# Nanobody replacements against a Maricaulaceae DUF4258 protein

The target was a DUF4258 domain-containing protein from Maricaulaceae, possibly a single domain of it.

Target sequence: MKLRLTAHAAERIGARGISTDQIKAALTDPDWTTPDPEDPVLVRYYKAMPVPDGRVLRVVARRESGEHAIVTAFFDRGARRGRSE

Starting nanobody (VHH), numbered sequentially like the target: EVQLVESGGGLVQTGDSLRLSCAASGSEFRYNVMAWFRQAPGKQRELVARVLPFDITNYADFAKVRFTISRDTAKQTVYLQMSSLRPEDTAVYYCAVKGYRGRYWGQGTQVTVSS

Folding the sequences together gives this model.
């Protein structure tokens, strides 16, 4: 899987402690996805990260020239964590 | 509210092909993660294939060669094309969609492959 990030996006994502492997996991096996409310070519990918605390990673990306262009990624405190009851 | 209705199951013979359909309602179909699962008698439900945003597909190892998942956004339908069917493919096949509160399931369609 090929990813594209600007240097600025990569720096911000890295500062949040988010690895490329975590981004790839969310893109290939998300827990759920939604369209971006402001830009329909973007998709939000959500994945609960099991260790250490089950926080939900949001990756925002579009598809471009056979690769994912990563706009941003961060842990979303308002999103679902773990399995629903 | 999301509703899923599977169809296309039936009794077929070893070597036959079969196309399953899953009609979805009440969702923005093209961005959803949709999947086919199956459950054979006495076994746990297992993933067969999924379709991700931008129509990227992902398959279980046993399905990679013989099965193809696809979706038709205009019809809000996901398909599973199964070929070279074997008796071990006998199972109830379920359509699923991932949502915010978990996975939603259809009622399933029975596929039976005789020798």
């Amino acid at each position: 899987m090929k990813l594209r990030l600007t240097a600025h996006a990569a720096e911000r994502i890295g500062a949040r402690g988010i690895s490329t492997d975590q981004i790839k996991a969310a893109l290939t096996d998300p827990d759920w996805t939604t369209p971006d409310p402001e830009d329909p070519v973007l998709v939000r990918y959500y994945k609960a990260m099991p260790v250490p605390d089950g926080r939900v990673l949001r990756v925002v990306a579009r598809r471009e020239s056979g690769e994912h262009a990563i706009v941003t990624a961060f842990f979303d405190r308002g999103a679902r964590r773990g399995r629903s009851e | 509210e999301v509703q899923l209705v599977e169809s296309g199951g039936g009794l077929v013979q070893t070597g036959d092909s079969l196309r399953l359909s899953c009609a979805a309602s009440g969702s923005e179909f093209r961005y959803n993660v949709m999947a086919w699962f199956r459950q054979a008698p006495g076994k746990q439900r297992e993933l067969v294939a999924r379709v991700l945003p931008f129509d990227i597909t992902n398959y279980a190892d046993f399905a990679k060669v013989r099965f193809t998942i696809s979706r038709d956004t205009a019809k809000q339908t996901v398909y599973l094309q199964m070929s070279s069917l074997r008796p071990e493919d006998t199972a109830v096949y379920y359509c699923a969609v991932k949502g915010y509160r978990g996975r939603y399931w259809g009622q399933g369609t029975q596929v039976t492959v005789s020798s």

All structures and effects on binding described here were computed, not measured.

## Trial 1: R30L

Predicted affinity went sharply down with R30L, and the starting design remained the current lead. The nanobody's R30, in CDR1, had made no steady contact with the target, yet with leucine there the complex could not be placed with confidence. Lost contacts therefore did not explain the result. The arginine may have mattered indirectly, through its charge or the shape of its loop.

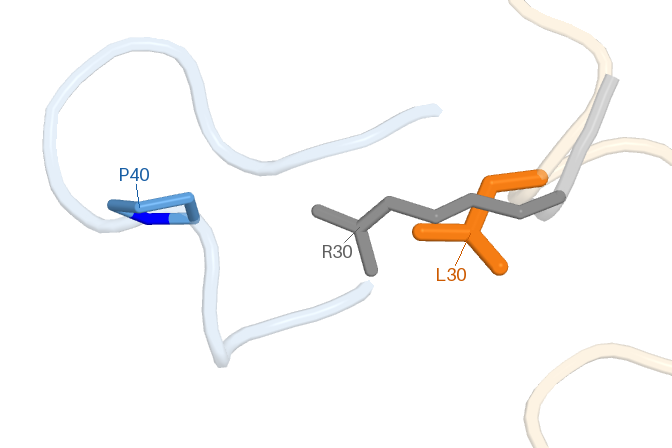
R30L near target P40, with the variant laid onto the earlier design's pose, the old side chain in gray, the new one in orange and target residues in blue. Dashes in these pictures mark polar contacts in a single prediction; the text counts only contacts that most of the models share.

## Trial 2: Y100R

Modelling Y100R suggested better binding to the target, and the variant became the current lead. In CDR3, tyrosine had rested against target W32 and R80 and hydrogen-bonded to the R80 backbone. Arginine kept these interactions, added packing on A79 and a hydrogen bond to the G78 backbone, and paired its own backbone with that of G82.

Arginine is long and flexible, with several hydrogen-bond donors. That probably suited this loop near the target's C-terminus, where backbone groups offered partners even among positively charged side chains.

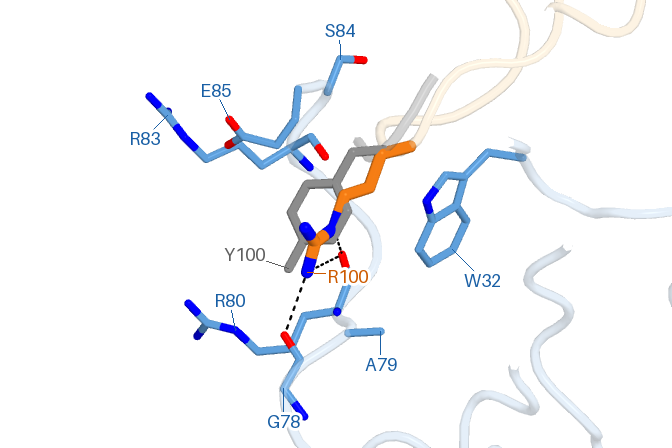
Y100R with target W32, G78, A79, R80 and R83 to E85.

## Trial 3: F54D

Against the current lead, F54D was predicted to make the nanobody a far poorer binder, and it was dropped. The phenylalanine in CDR2 had lain against V43, R62 and R63 on the target's strands. With aspartate, no reliable binding arrangement emerged.

Two nearby arginines might seem to invite an acid, but arginine also offers a hydrocarbon stem and a flat end for a ring to lie on. Together with the valine, they probably formed a surface that needed covering, which a short, charged side chain could not do.

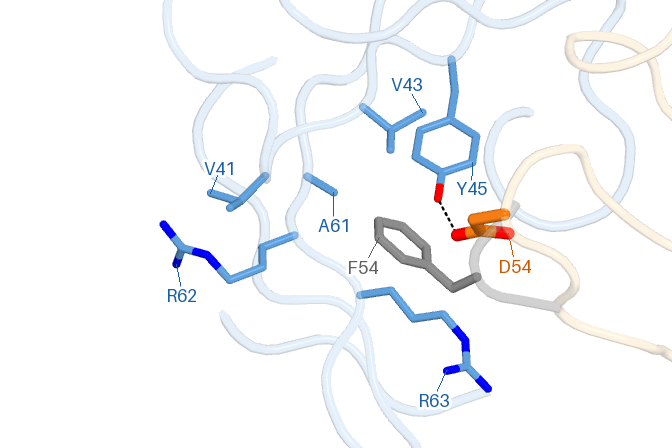
F54D with target V41, V43, Y45 and A61 to R63.

## Trial 4: K98N

For K98N, computed affinity was up, and the replacement joined Y100R in the current lead. The CDR3 lysine had formed a salt bridge with target D29, hydrogen-bonded to the P30 backbone and packed against D31. Asparagine retained only the hydrogen bond.

The shorter list of contacts did not account for the gain. One possibility is that a compact amide reached the P30 backbone at less cost than a flexible lysine, which must shed water and lose mobility. The nanobody's R50 had also paired with D29 in the starting design, so a second positive partner may have been dispensable.

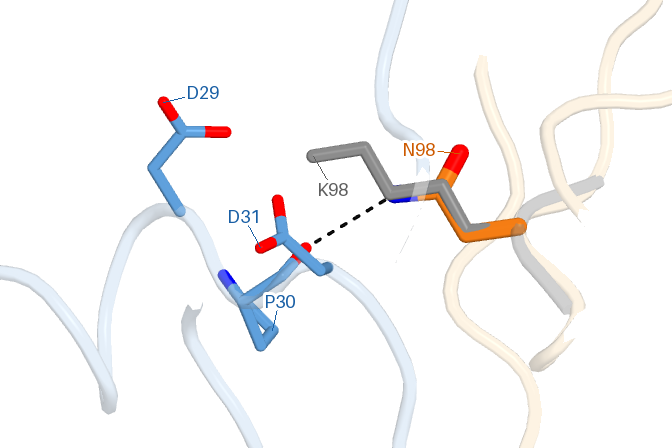
K98N with target D29, P30 and D31.

## Trial 5: G99W

The calculation for G99W pointed to much poorer binding, so the current lead stayed as it was. Glycine at this CDR3 position had only grazed target D31 and W32, and tryptophan found no lasting contact at all. Its neighbors also changed partners: the nanobody's R100 lost its packing on target W32, while R101 took up contact with W32 and formed a backbone hydrogen bond with target G82. The bulky, rigid ring seemed to have rearranged the loop without contributing anything itself.

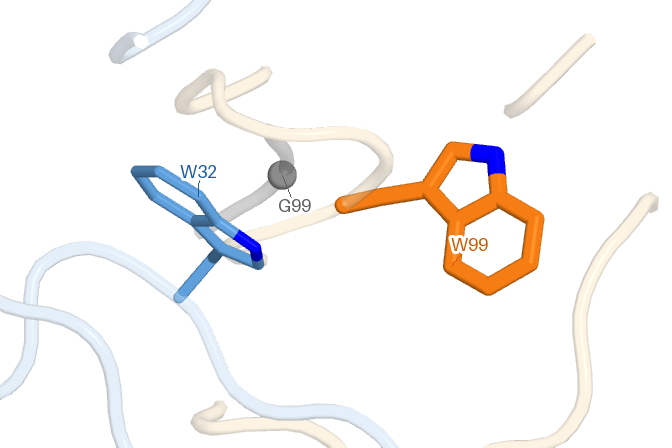
G99W with target W32.

## Trial 6: R103E

Relative to the current lead, R103E was expected to leave the nanobody a much weaker binder, and it was set aside. R103 in CDR3 had no persistent target partner, and glutamate merely brushed target R81. Meanwhile, the nanobody's N98 lost its hydrogen bond to the target's P30 backbone. Reversing the charge may have disturbed the conformation of CDR3, sacrificing an established interaction for a glancing approach to an opposite charge.

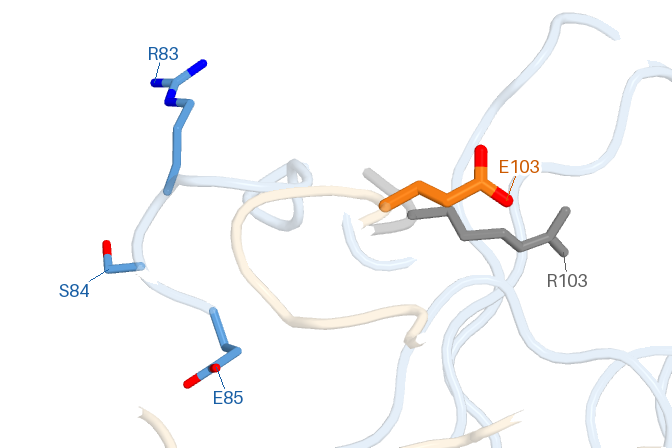
R103E with target R83, S84 and E85.

## Trial 7: R101Y

Predicted affinity stayed about level with R101Y, and the current lead kept its arginine. That CDR3 residue had made only faint contact with target R81, whereas tyrosine settled against G82. Glycine offers little surface for a ring to bury, which may be why the new contact brought no clear benefit.

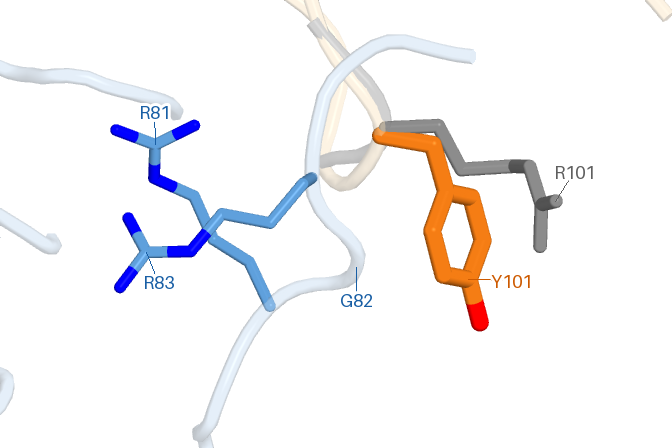
R101Y with target R81, G82 and R83.

## Trial 8: G99K

Modelling G99K indicated improved binding, and it was carried into the current lead alongside K98N and Y100R. Like the glycine before it, lysine only skimmed target D31 and W32. The gains appeared elsewhere, with the nanobody's E28 packing on target P35 and its R100 on target A79.

The benefit was therefore probably indirect. A slender, flexible side chain may have steadied CDR3 relative to glycine while avoiding the disruption seen with tryptophan. Its charge might also have complemented target D31, although no salt bridge appeared.

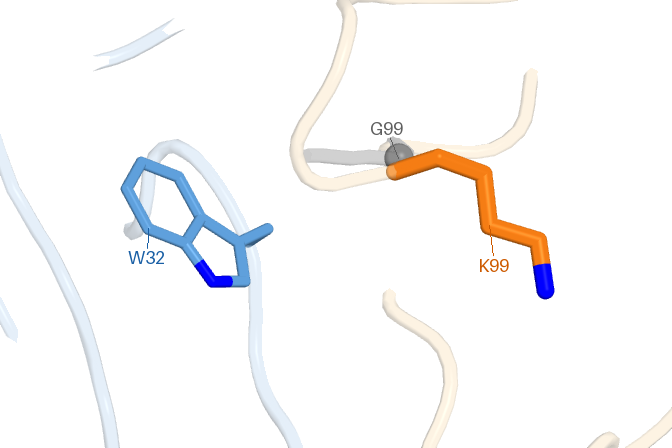
G99K with target W32.

## Trial 9: Y31N

Compared with the current lead, Y31N was predicted to leave binding essentially unchanged, and it was not adopted. The CDR1 tyrosine had packed against target P35 and V43, hydrogen-bonded to the P40 backbone, and used its own backbone to bond with target T33. Asparagine preserved only that last interaction. The ring's contacts thus appeared dispensable, while the bond that survived was one that needed no particular side chain.

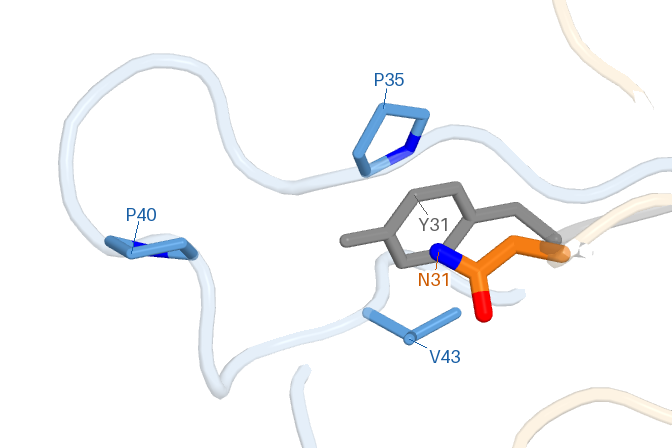
Y31N with target P35, P40 and V43.

## Trial 10: I56F

With I56F, computed affinity rose, and the variant took over as the current lead. Isoleucine in CDR2 had packed only against target R63. Phenylalanine kept that contact and extended across G66, E67 and H68. The nanobody's F54 also gained a hydrogen bond from its backbone to target R63, although its R50 lost one to the target's T28 backbone.

A broad, flat ring probably covered this stretch of strand and loop better than a branched aliphatic side chain, and it may have helped seat the neighboring F54.

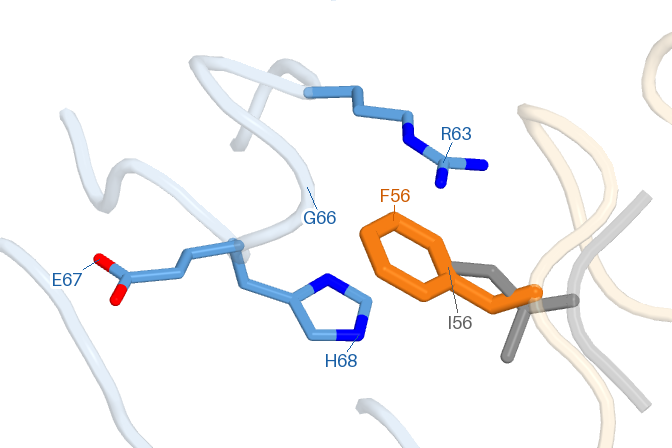
I56F with target R63, G66, E67 and H68.

## Trial 11: F56Y

The prediction for F56Y suggested poorer binding to the target, and phenylalanine was retained. Tyrosine hydrogen-bonded to the backbones of target G66 and E67 and still packed against H68, but it gave up the packing on R63, G66 and E67. Satisfying the added hydroxyl may have drawn the ring out of its closest fit. New hydrogen bonds need not be a net gain, because they replace bonds that both partners could make with water.

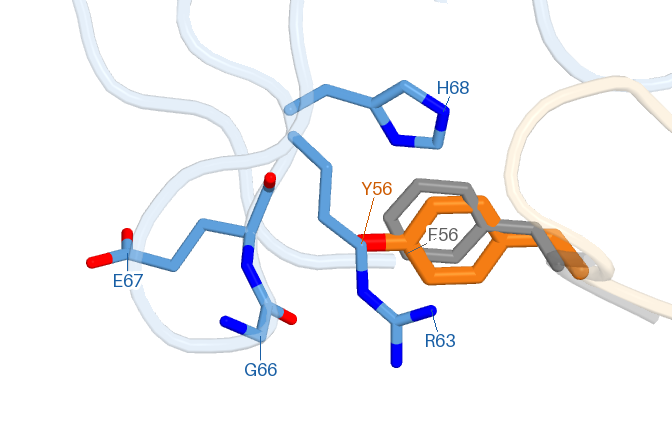
F56Y with target R63, G66, E67 and H68.

## Trial 12: F56A

Set against the current lead, F56A was expected to yield a far poorer binder, and it was discarded. Where phenylalanine had spanned target R63, G66, E67 and H68, alanine scarcely reached R63. The nanobody's F54 also lost its packing on target R62 and its backbone hydrogen bond to R63. Taken with the isoleucine and tyrosine results, this suggested that broad nonpolar packing at position 56 both covered the target and supported the rest of CDR2.

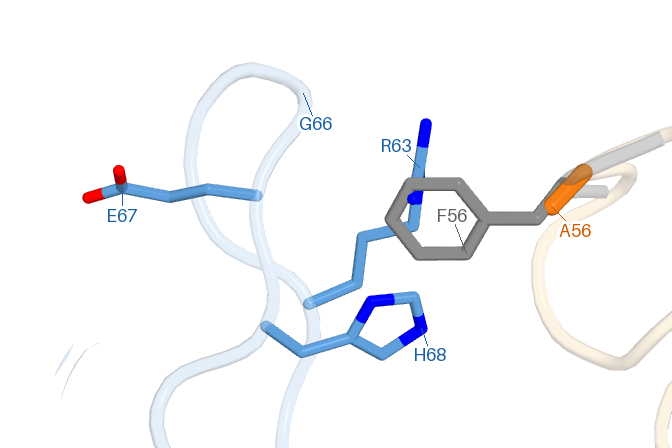
F56A with target R63, G66, E67 and H68.

## Trial 13: P53Y

Predicted affinity fell steeply with P53Y, leaving the current lead in place. The CDR2 proline had nestled against T33, V43 and Y45 on the target's strands, and the tyrosine variant had no convincing placement on the target. Proline is compact and restricts its own backbone, so tyrosine could have crowded the site, loosened the loop, or both.

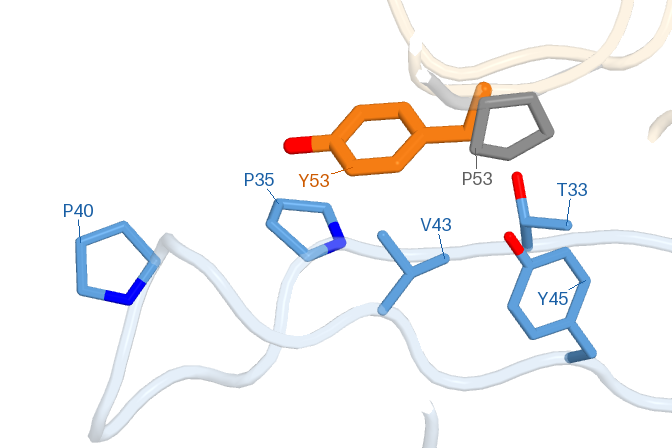
P53Y with target T33, P35, P40, V43 and Y45.

## Trial 14: L52H

Modelling L52H pointed to much weaker binding, and the replacement was not kept. Leucine in CDR2 had packed against target T28, at the end of a helix, and P30 in the following loop. Histidine stayed against P30 but exchanged the T28 packing for a hydrogen bond to that residue's backbone. The nanobody's V33 also lost contact with target T33. A flat, polar ring probably filled this space less well than leucine, and the hydrogen bond did not appear to compensate.

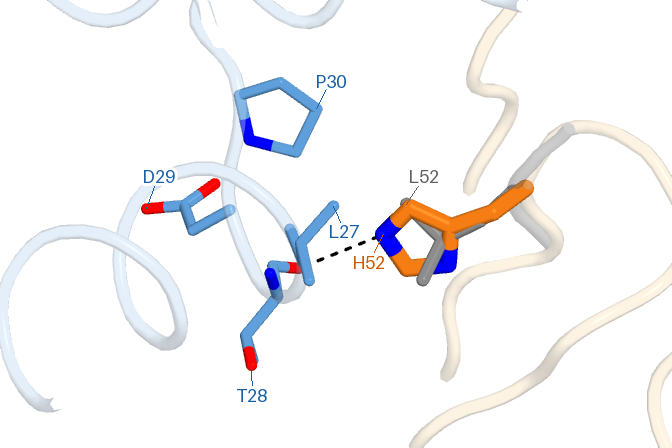
L52H with target L27 to P30.

## Trial 15: G102K

Next to the current lead, G102K was predicted to make a poorer binder, so glycine stayed. Neither residue held a steady target contact at this CDR3 position. However, the nanobody's R100 lost both its packing on target W32 and its hydrogen bond to the R80 backbone, while its R101 moved against W32.

Glycine permits backbone angles that other residues resist, and the loop may have needed that freedom here. As with G99W, R101 taking the place of R100 on W32 accompanied a predicted loss.

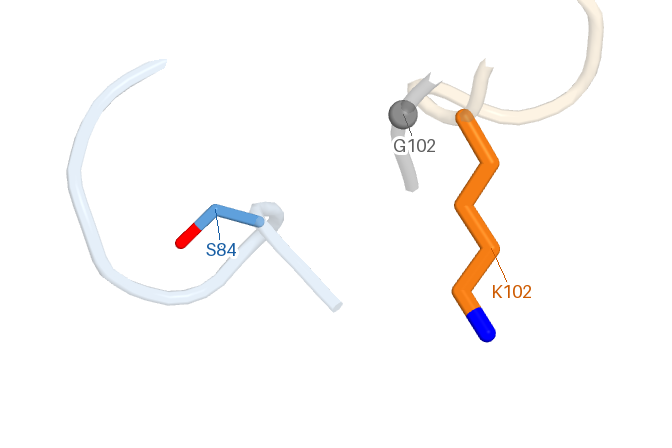
G102K with target S84.

## Trial 16: P53L

Computed affinity was far down for P53L, and the current lead was unchanged. In place of proline's packing on target T33, V43 and Y45, leucine gave no dependable model of the complex. Since an aliphatic replacement fared much like the aromatic one, hydrophobicity alone seemed insufficient. Proline's small size, its backbone constraint or both probably mattered.

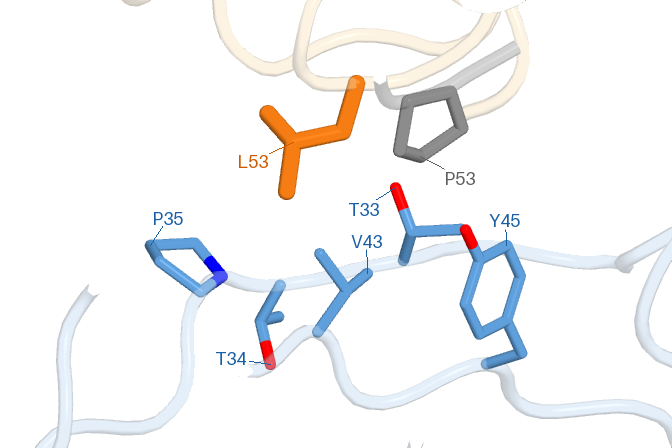
P53L with target T33 to P35, V43 and Y45.

## Trial 17: R100H

The calculation for R100H suggested roughly unchanged binding, and arginine remained in the current lead. Histidine reproduced the contacts that arginine made in this design: packing on target W32, a hydrogen bond to the R80 backbone, and backbone pairing with G82. Because histidine is mostly uncharged at neutral pH, a full positive charge seemed unnecessary. Both residues made the G82 bond that the original tyrosine had lacked.

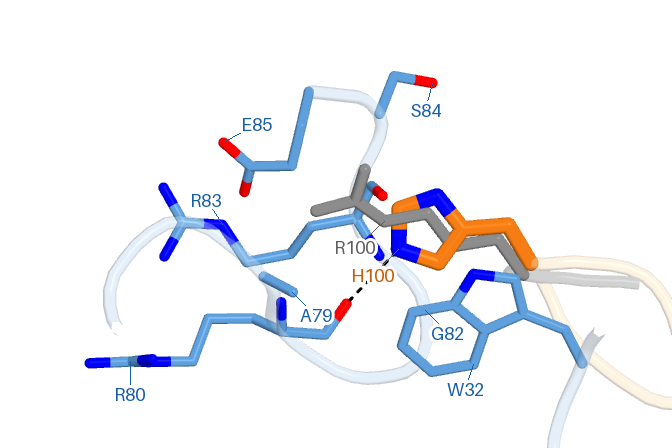
R100H with target W32, A79, R80 and G82 to E85.

## Trial 18: L52M

Against the current lead, L52M was predicted to leave the nanobody a weaker binder, and leucine was kept. Methionine maintained the packing on target T28 but lost that on P30. Histidine had done the reverse, with a larger predicted penalty. Of the three residues, only leucine packed against both, probably because its branched, nonpolar tip matched the space between them.

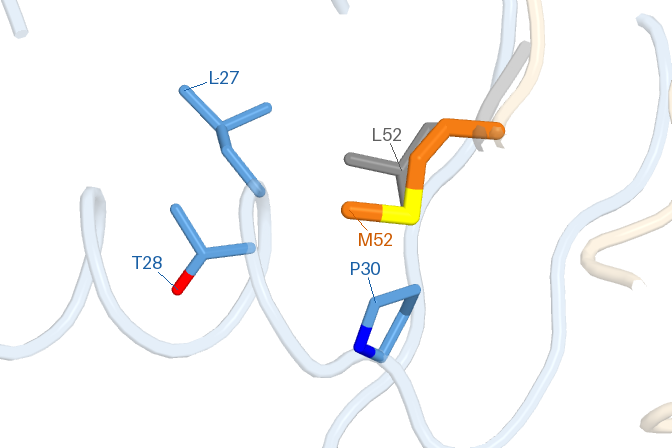
L52M with target L27, T28 and P30.

## The resulting design and the target's preferences

The best design overall carried I56F, K98N, G99K and Y100R. It was predicted to bind far better than the starting nanobody, with a confidently modelled interface.

Final sequence: EVQLVESGGGLVQTGDSLRLSCAASGSEFRYNVMAWFRQAPGKQRELVARVLPFDFTNYADFAKVRFTISRDTAKQTVYLQMSSLRPEDTAVYYCAVNKRRGRYWGQGTQVTVSS

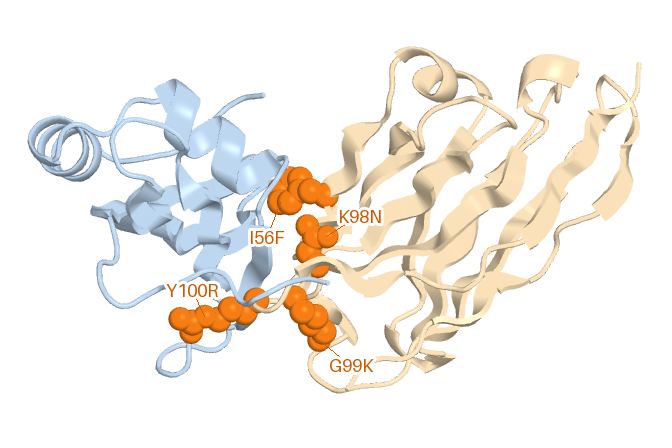
The whole final complex, with the target in pale blue, the nanobody in pale orange and the side chains that differ from the start as orange spheres.

The predictions favored a closely fitted, nonpolar CDR2. They preferred branched leucine at 52 against target T28 and P30, and compact proline at 53 against target T33, V43 and Y45. They also favored phenylalanine at 54 over target V41, V43, R62 and R63, and another at 56 across target R63 and G66 to H68. Nearby, the nanobody's R50 supplied a salt bridge to target D29, although it was never varied.

In CDR3, the predictions favored polar side chains that could reach the target's backbone: asparagine at 98 for target P30, and arginine or histidine at 100 for target R80, with packing on W32. Lysine at 99 and glycine at 102 seemed to support that arrangement indirectly. Position 101, and position 31 in CDR1, each tolerated the one alternative tried.

The predictions argued against trading CDR2 packing for hydrogen bonds or charge, shrinking position 56, replacing P53 with a larger residue, or placing tryptophan at 99. They also favored keeping the nanobody's R30, G102 and R103, whose replacement lowered predicted binding even though none had a steady contact with the target.